Side-chain swaps in a helical minibinder against a bacterial lysozyme

The starting design was a 64-residue minibinder that laid three helices against a mostly helical surface of its target, a lysozyme from Pseudomonadota. All structures and binding outcomes described here were computed predictions, and none was measured.

Target sequence: MSRLVKRGLLGGLVATAVGLAAITHTGEEEGLKLKAYIPIPGDRPTICYGETKRVRMGQTATKAECDAMLLKRLDEFAGKVETCVKAPMSDRTLVSFVGLAYNIGSGGFCGSTVVRRYNAGDRRGACDAMLMWNKAGGRVVRGLTLRRERERAMCLAGL

Starting binder sequence: DDADDATAFVRNPANQRRLSRLPKLLAELQMAPDEDGRVRRFFRNLFRRLERNFGFEFDFDYDF

A model of the two together, with the target as the first chain:
Amino acid sequence: MSRLVKRGLLGGLVATAVGLAAITHTGEEEGLKLKAYIPIPGDRPTICYGETKRVRMGQTATKAECDAMLLKRLDEFAGKVETCVKAPMSDRTLVSFVGLAYNIGSGGFCGSTVVRRYNAGDRRGACDAMLMWNKAGGRVVRGLTLRRERERAMCLAGL
Amino acid sequence: DDADDATAFVRNPANQRRLSRLPKLLAELQMAPDEDGRVRRFFRNLFRRLERNFGFEFDFDYDF
């Protein structure tokens, strides 16, 4: 894996609830930062599990505050998914869509073929469309493909 | 600040019920067989830290 692919995967893992499983594999301290930092020159100030909203350099947070911020962020993405998905979702389908939306952005998710198909009643086709989101830097990334396959499986299991 | 907003958010009982349902499903989404329990332990510890530090109890199945 190139450094660009590894860095892209790490950034996604820190920013998503699904990515937290990978962080726990490498250790909480490596994925959790209690002081604001700049991950890469040009990035926004970042803290905790990848929070950037209203983060300033010099800011600190306790571990419990970071936990609360993570849960609030997860709920925000679930709400955004529920806003643009106009058909009922089981918990499994919702969680799969939240995992995708957190990774690709709620705007990209809501404008996606996934949402268009689901809203049109093609629920299986919506789950299959999740596989399209497997690139970083214009290249197919095996780690993203594997994640999308797991997300698709959960999506299908919730139909 | 955002930390204070997040603390108020997790103290709300309606949000606690909603948040308590997601960790099991996220664990199921992420797991390989040899990593079973990592996501469960992460969320178990996270909810216990929140309860301890903010003085409330989640309706959370710690044995999921």

All three binder helices met the target helix that runs through Ala64, Ala68, Leu71 and Asp75. From helix 1, Ala6, Phe9 and Val10 lay along it, while Asp2 paired with Arg54 in a target loop. In helix 2, Leu19 touched target Leu71, and Leu25, Leu26 and Leu29 gathered around target Val95. The same helix formed salt bridges from Arg18, Arg21 and Glu28 to the target's Asp75, Asp91 and Arg92, respectively. Helix 3 placed Phe42 among several target side chains and ran Leu46, Arg49, Leu50, Asn53 and Phe54 along the target stretch from Lys63 to Leu71.

The first round changed Leu50 to Tyr and Asn53 to Leu, both in helix 3. With these swaps, the complex was predicted to form far less readily than with the starting design. Leu50 had rested against target Asp67 and Ala68, and Asn53 against target Ala64. The variant could not be placed reliably, so there were no new contacts to inspect. A tyrosine may have been too bulky where the two helices came together, but either swap could have been responsible. Neither was kept.

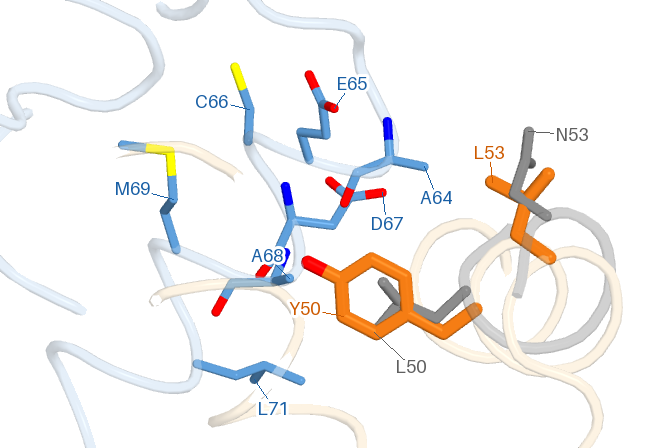
Leu50 to Tyr and Asn53 to Leu, laid onto the earlier pose, with old side chains in gray, new ones in orange, and target residues including Ala64, Asp67, Ala68 and Leu71 in blue. Only one of the repeated predictions is pictured each time, with dashes for its possible hydrogen bonds; the discussion ignores those that don't recur across predictions.

The next variant, Phe42 to Lys in helix 3, was expected to bind more weakly than the starting design. The phenyl ring had been surrounded by the target's Leu20, Thr24, Glu28, Tyr49 and Leu70, and with lysine no dependable pose emerged. Despite the nearby glutamate, this site offered mostly uncharged surface, so the swap probably gave up broad ring packing and added the cost of burying a charge. Phe42 stayed.

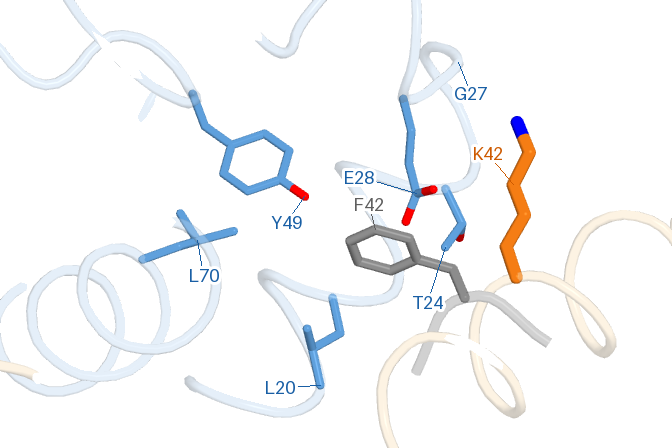
Phe42 to Lys, with target Leu20, Thr24, Glu28, Tyr49 and Leu70.

Gln30 to Phe, placed in helix 2 of the starting design, shifted predicted binding favorably. The glutamine had only grazed target Arg150, whereas the phenylalanine settled against target Tyr102. Elsewhere, binder Leu19 picked up target Asp75, and binder Leu50 reached target Leu71. The likely explanation was that an underused polar side chain had given way to a ring able to cover nonpolar surface. This became the best design so far.

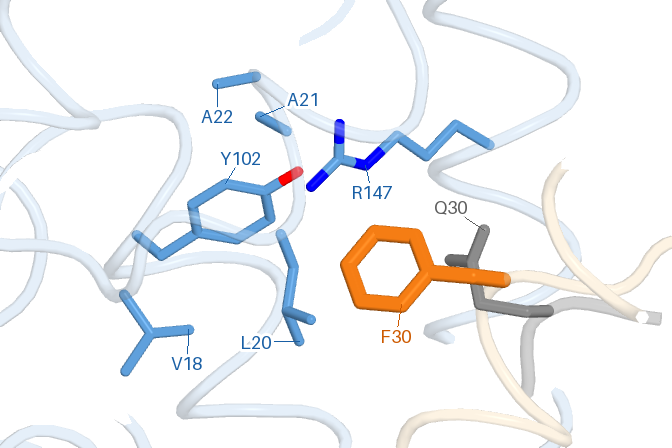
Gln30 to Phe, with target residues including Leu20, Tyr102 and Arg147.

The following round brought two swaps, Pro33 to Gly in helix 2 and Phe54 to Tyr in helix 3. Together they helped modelled binding. Position 33 made no lasting contact with the target as either residue. Tyr54 kept the ring's contacts with target Ala64 and Ala68 and added a hydrogen bond to the backbone of Ala64. That bond was a plausible source of the gain, although glycine could also have let the end of helix 2 relax, and the two effects were not separated. Both swaps were carried forward with Phe30.

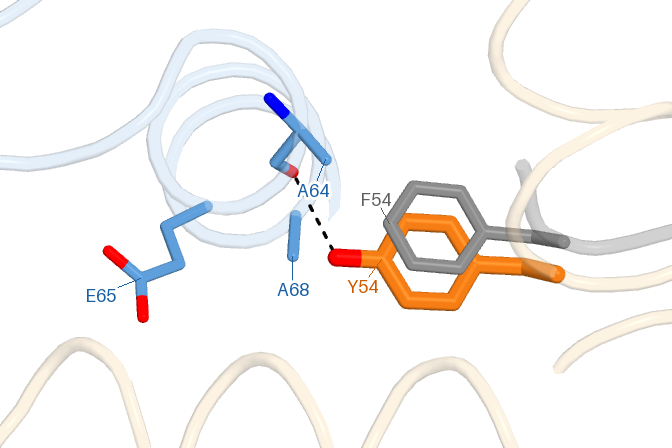
Phe54 to Tyr, with target Ala64, Glu65 and Ala68.

Phe9 to Tyr, in helix 1, left the binder about as potent in the prediction as the best design so far. Either ring lay against target Lys72 and Asp75, and the tyrosine added a hydrogen bond to Asp75. A bond to an exposed carboxylate often just replaces one to water, which may be why it bought nothing here. Phe9 was retained.

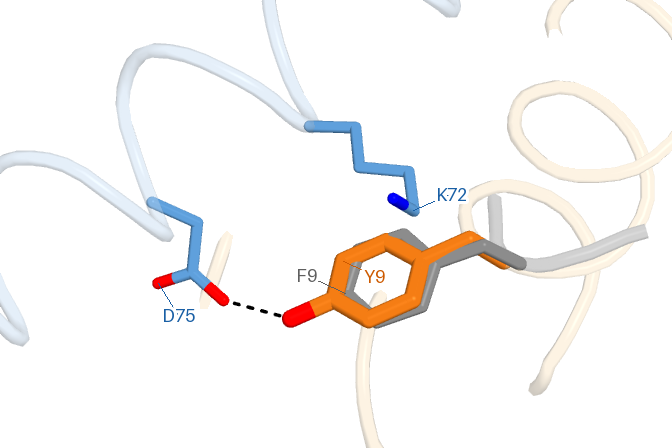
Phe9 to Tyr, with target Lys72 and Asp75.

When Asp5 to Glu in helix 1 and Ala32 to Gln in helix 2 were introduced together, the computed verdict was essentially no change. Asp5 had only skimmed target Arg54 and Lys72, while the longer glutamate formed a salt bridge with Arg54. Gln32 leaned on target Arg150 as the alanine had, and binder Arg38 gained a contact with target Thr24. The new bridge perhaps added little because binder Asp2 was already paired with the same arginine. Both swaps were set aside.

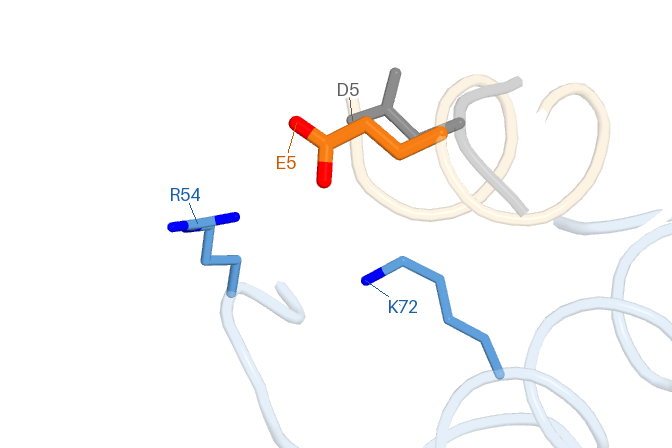
Asp5 to Glu, with target Arg54 and Lys72.

With Thr7 to Glu in helix 1, the complex was predicted to form about as readily as before. The threonine had been at the edge of contact with target Glu65 and Ala68. The glutamate reached Glu65 more fully, but this brought two negative charges together. The extra contact and the repulsion may have cancelled, or both may have been small. Thr7 remained.

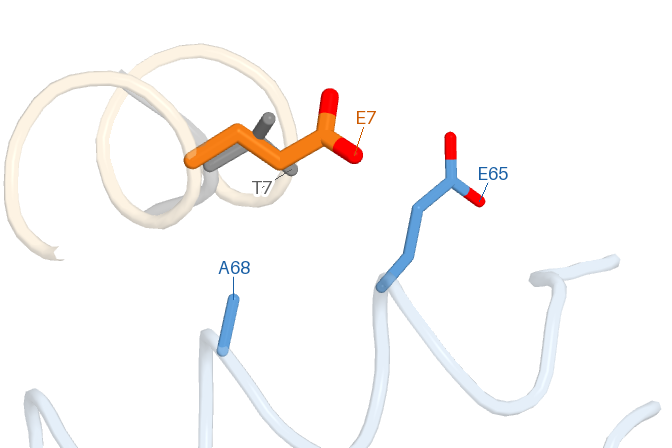
Thr7 to Glu, with target Glu65 and Ala68.

The Val10 to Ala variant, also in helix 1, showed modelled binding on par with the best design so far. Valine had covered target Ala68 and Leu71, and alanine scarcely reached Ala68. The binder's Phe9, Phe42 and Leu50 gained contacts with target Leu71, Leu70 and Asp67, respectively, while its Ala6, Leu26 and Ala32 lost theirs with target Lys72, Val95 and Arg150. The interface seemed to absorb the smaller side chain by redistributing its packing. The swap was not kept.

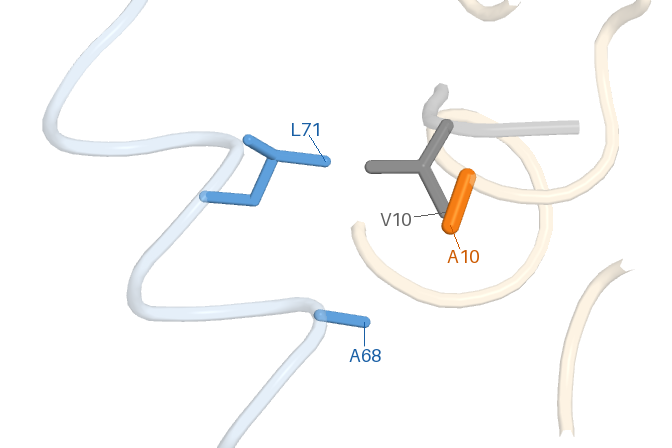
Val10 to Ala, with target Ala68 and Leu71.

Leu25 to Glu, placed in helix 2, left predicted binding roughly where it was. The leucine had lain across target Asp91, Arg92 and Val95, but the glutamate only brushed Arg92. The binder also shifted, parting its Leu26 from target Leu74 and breaking the salt bridge from its Glu28 to target Arg92. The contacts did not explain why these losses cost so little. Leu25 stayed in place.

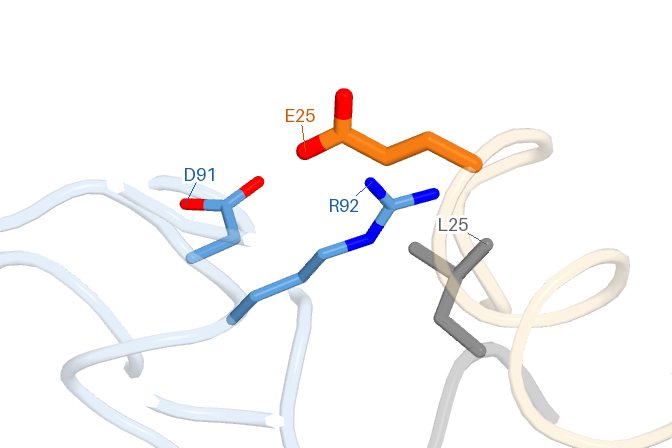
Leu25 to Glu, with the old binder laid onto the new pose beside target Asp91 and Arg92.

Then came Ala6 to Asp in helix 1, together with Leu25 to Tyr in helix 2. The pair hurt predicted binding severely. Ala6 had been tucked against target Ala68, Met69 and Lys72, and Leu25 against target Asp91, Arg92 and Val95, but the variant found no trustworthy position on the target. Since position 25 had tolerated glutamate, suspicion fell on forcing a charged aspartate into the space of a methyl group. Still, tyrosine is much bulkier than glutamate and could have caused trouble of its own. Both swaps were dropped.

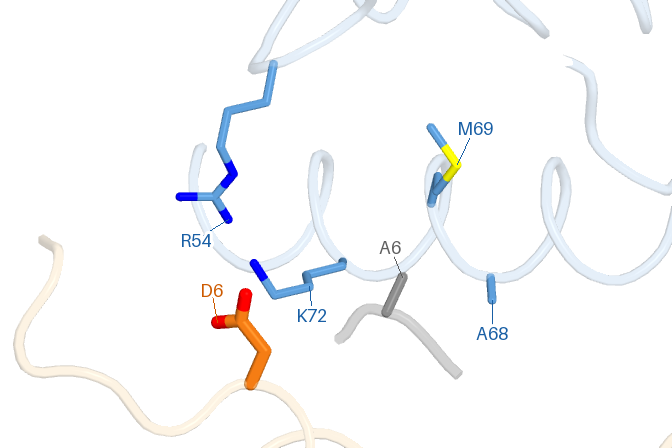
Ala6 to Asp, laid onto the earlier pose, with target Arg54, Ala68, Met69 and Lys72.

Pro23 to Leu, in helix 2, made the binder far more potent in the prediction than the best design so far. Proline had made only glancing contact with target Leu71, whereas leucine nestled against both Leu71 and Leu74. Binder Arg18 gained a salt bridge with target Glu82, binder Asp4 no longer sat near the like charge of target Glu65, and binder Leu19 let go of target Asp75. The leucine probably helped in two ways, by covering a hydrophobic patch and by restoring the backbone hydrogen bond that proline cannot donate within a helix. Leu23 joined Phe30, Gly33 and Tyr54 in the best design so far.

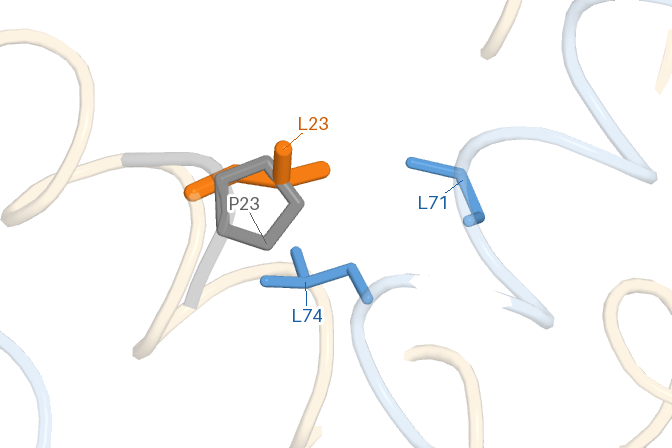
Pro23 to Leu, with target Leu71 and Leu74.

When Arg41 to Lys was introduced into helix 3 of that design, the computed verdict was no real change. The arginine had formed a salt bridge with target Glu28, and the lysine held no consistent contact at all. This suggested that the bridge contributed little. Arg41 was retained.

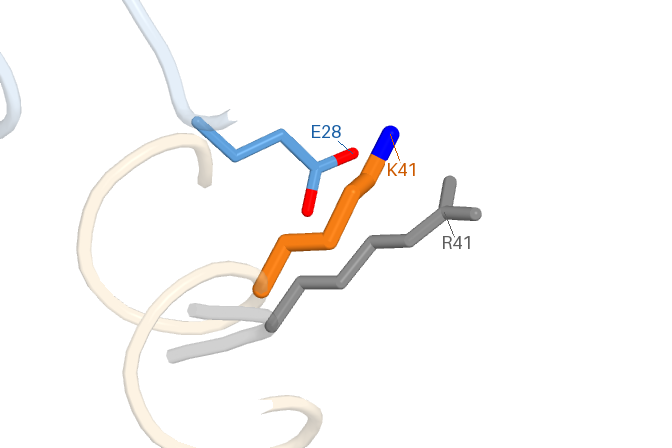
Arg41 to Lys, with target Glu28.

With Leu19 to Met in helix 2, the complex was expected to form about as readily as with the best design so far. Leucine had touched target Leu71, and the longer methionine extended to target Leu74 and Asp75 as well. The wider reach may have been offset by the cost of ordering a more flexible side chain. The swap was not carried forward.

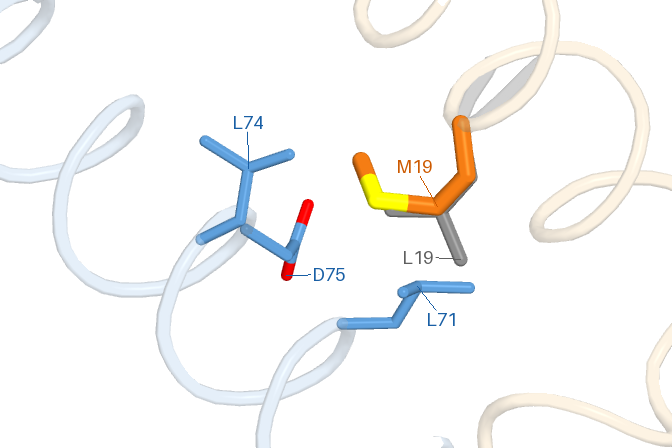
Leu19 to Met, with target Leu71, Leu74 and Asp75.

The Leu22 to Tyr variant, one turn along helix 2, had predicted binding level with the best design so far. Leucine had met target Val95, while the ring spread over target Ala78, Leu94 and Val95. Meanwhile, the salt bridge from binder Arg18 to target Glu82 disappeared, so one interaction may simply have been traded for another. Leu22 stayed.

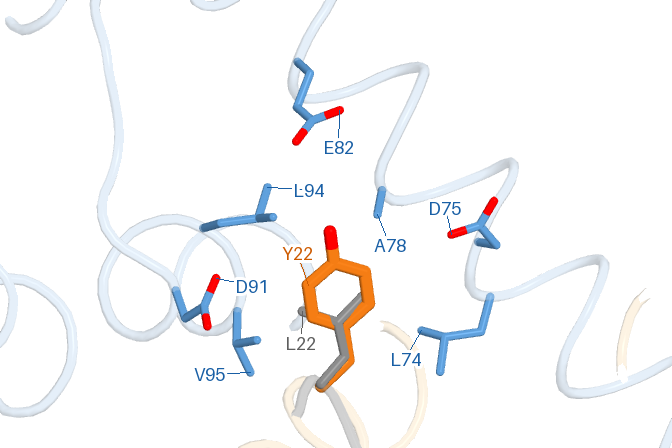
Leu22 to Tyr, with target residues including Ala78, Glu82, Leu94 and Val95.

Arg41 to Tyr, placed in helix 3, left modelled binding about where it was. The tyrosine rested against target Glu28 in place of the arginine's salt bridge. With arginine, lysine and tyrosine all faring alike, position 41 looked like a permissive spot on the rim of the interface. The arginine was kept.

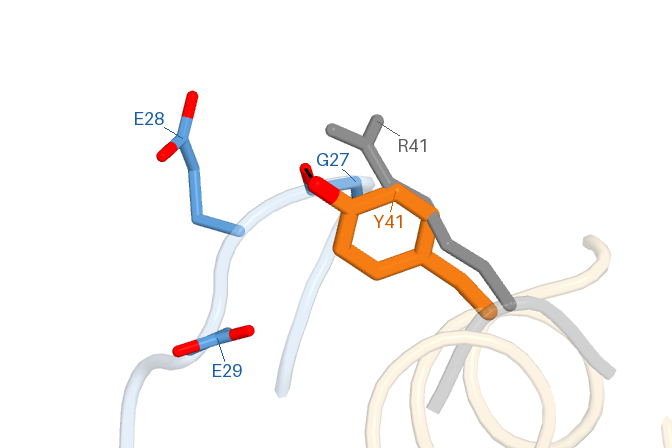
Arg41 to Tyr, with target Gly27, Glu28 and Glu29.

Another round took Thr7 to Ala in helix 1. It made no appreciable difference to predicted binding. Threonine had lightly touched target Glu65 and Ala68, and alanine kept only the faint contact with Ala68. Taken with the glutamate variant, this implied that little depended on the side chain here. The swap was not adopted.

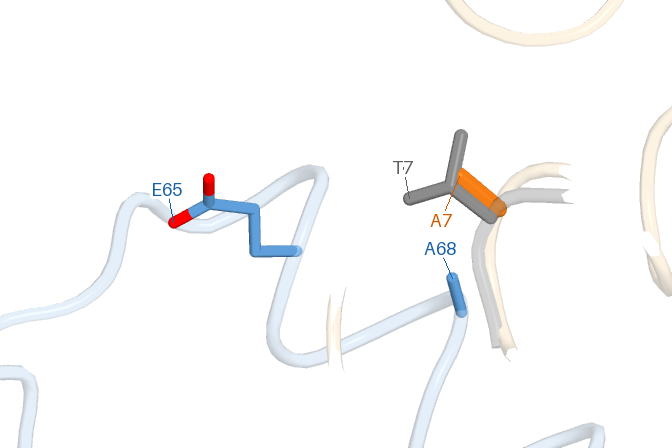
Thr7 to Ala, with target Glu65 and Ala68.

The best design overall carried Pro23 to Leu, Gln30 to Phe, Pro33 to Gly and Phe54 to Tyr. It was predicted to bind far better than the start, and its interface was modelled with confidence.

Final binder sequence: DDADDATAFVRNPANQRRLSRLLKLLAELFMAGDEDGRVRRFFRNLFRRLERNYGFEFDFDYDF

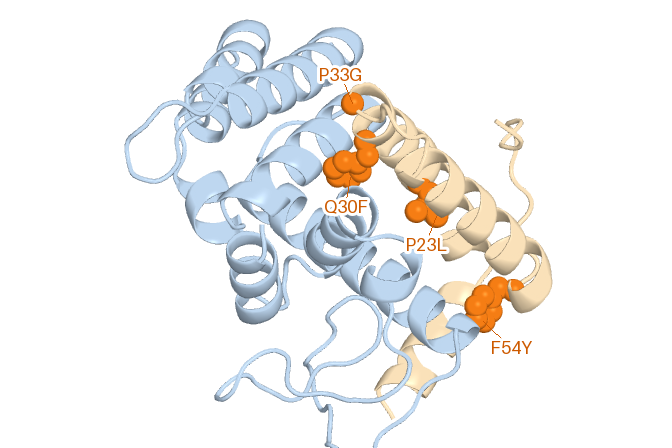
The whole final complex, with the target in pale blue, the binder in pale orange, and the side chains that differ from the start as orange spheres.

What the predictions favored on this target was chiefly well-fitted nonpolar packing. In the final complex, the binder's Val10, Leu19, Leu23, Leu50 and Phe56 converged on target Leu71, its Leu23 and Leu26 covered target Leu74, and its Leu22, Leu25 and Leu26 surrounded target Val95. Leucine was strongly preferred to proline at binder position 23. Phenylalanine was preferred to the polar alternatives at binder positions 30 and 42, with Phe30 ending up against target Leu20 and Phe42 against target Ile23 and Tyr49. Tyrosine at binder position 54, bonded to the backbone of target Ala64, was favored in combination with Gly33.

Salt bridges lined the interface, but adding one at binder position 5 or removing one at 41 made little predicted difference, and binder positions 7, 9, 10, 19, 22 and 32 accepted the swaps tried, as 25 accepted glutamate. The predictions argued against lysine at binder position 42, against Tyr50 with Leu53, and against Asp6 with Tyr25. The cautious reading was to keep binder position 6 small and position 50 aliphatic, and to avoid new charge or bulk where the helices already sat close against the target.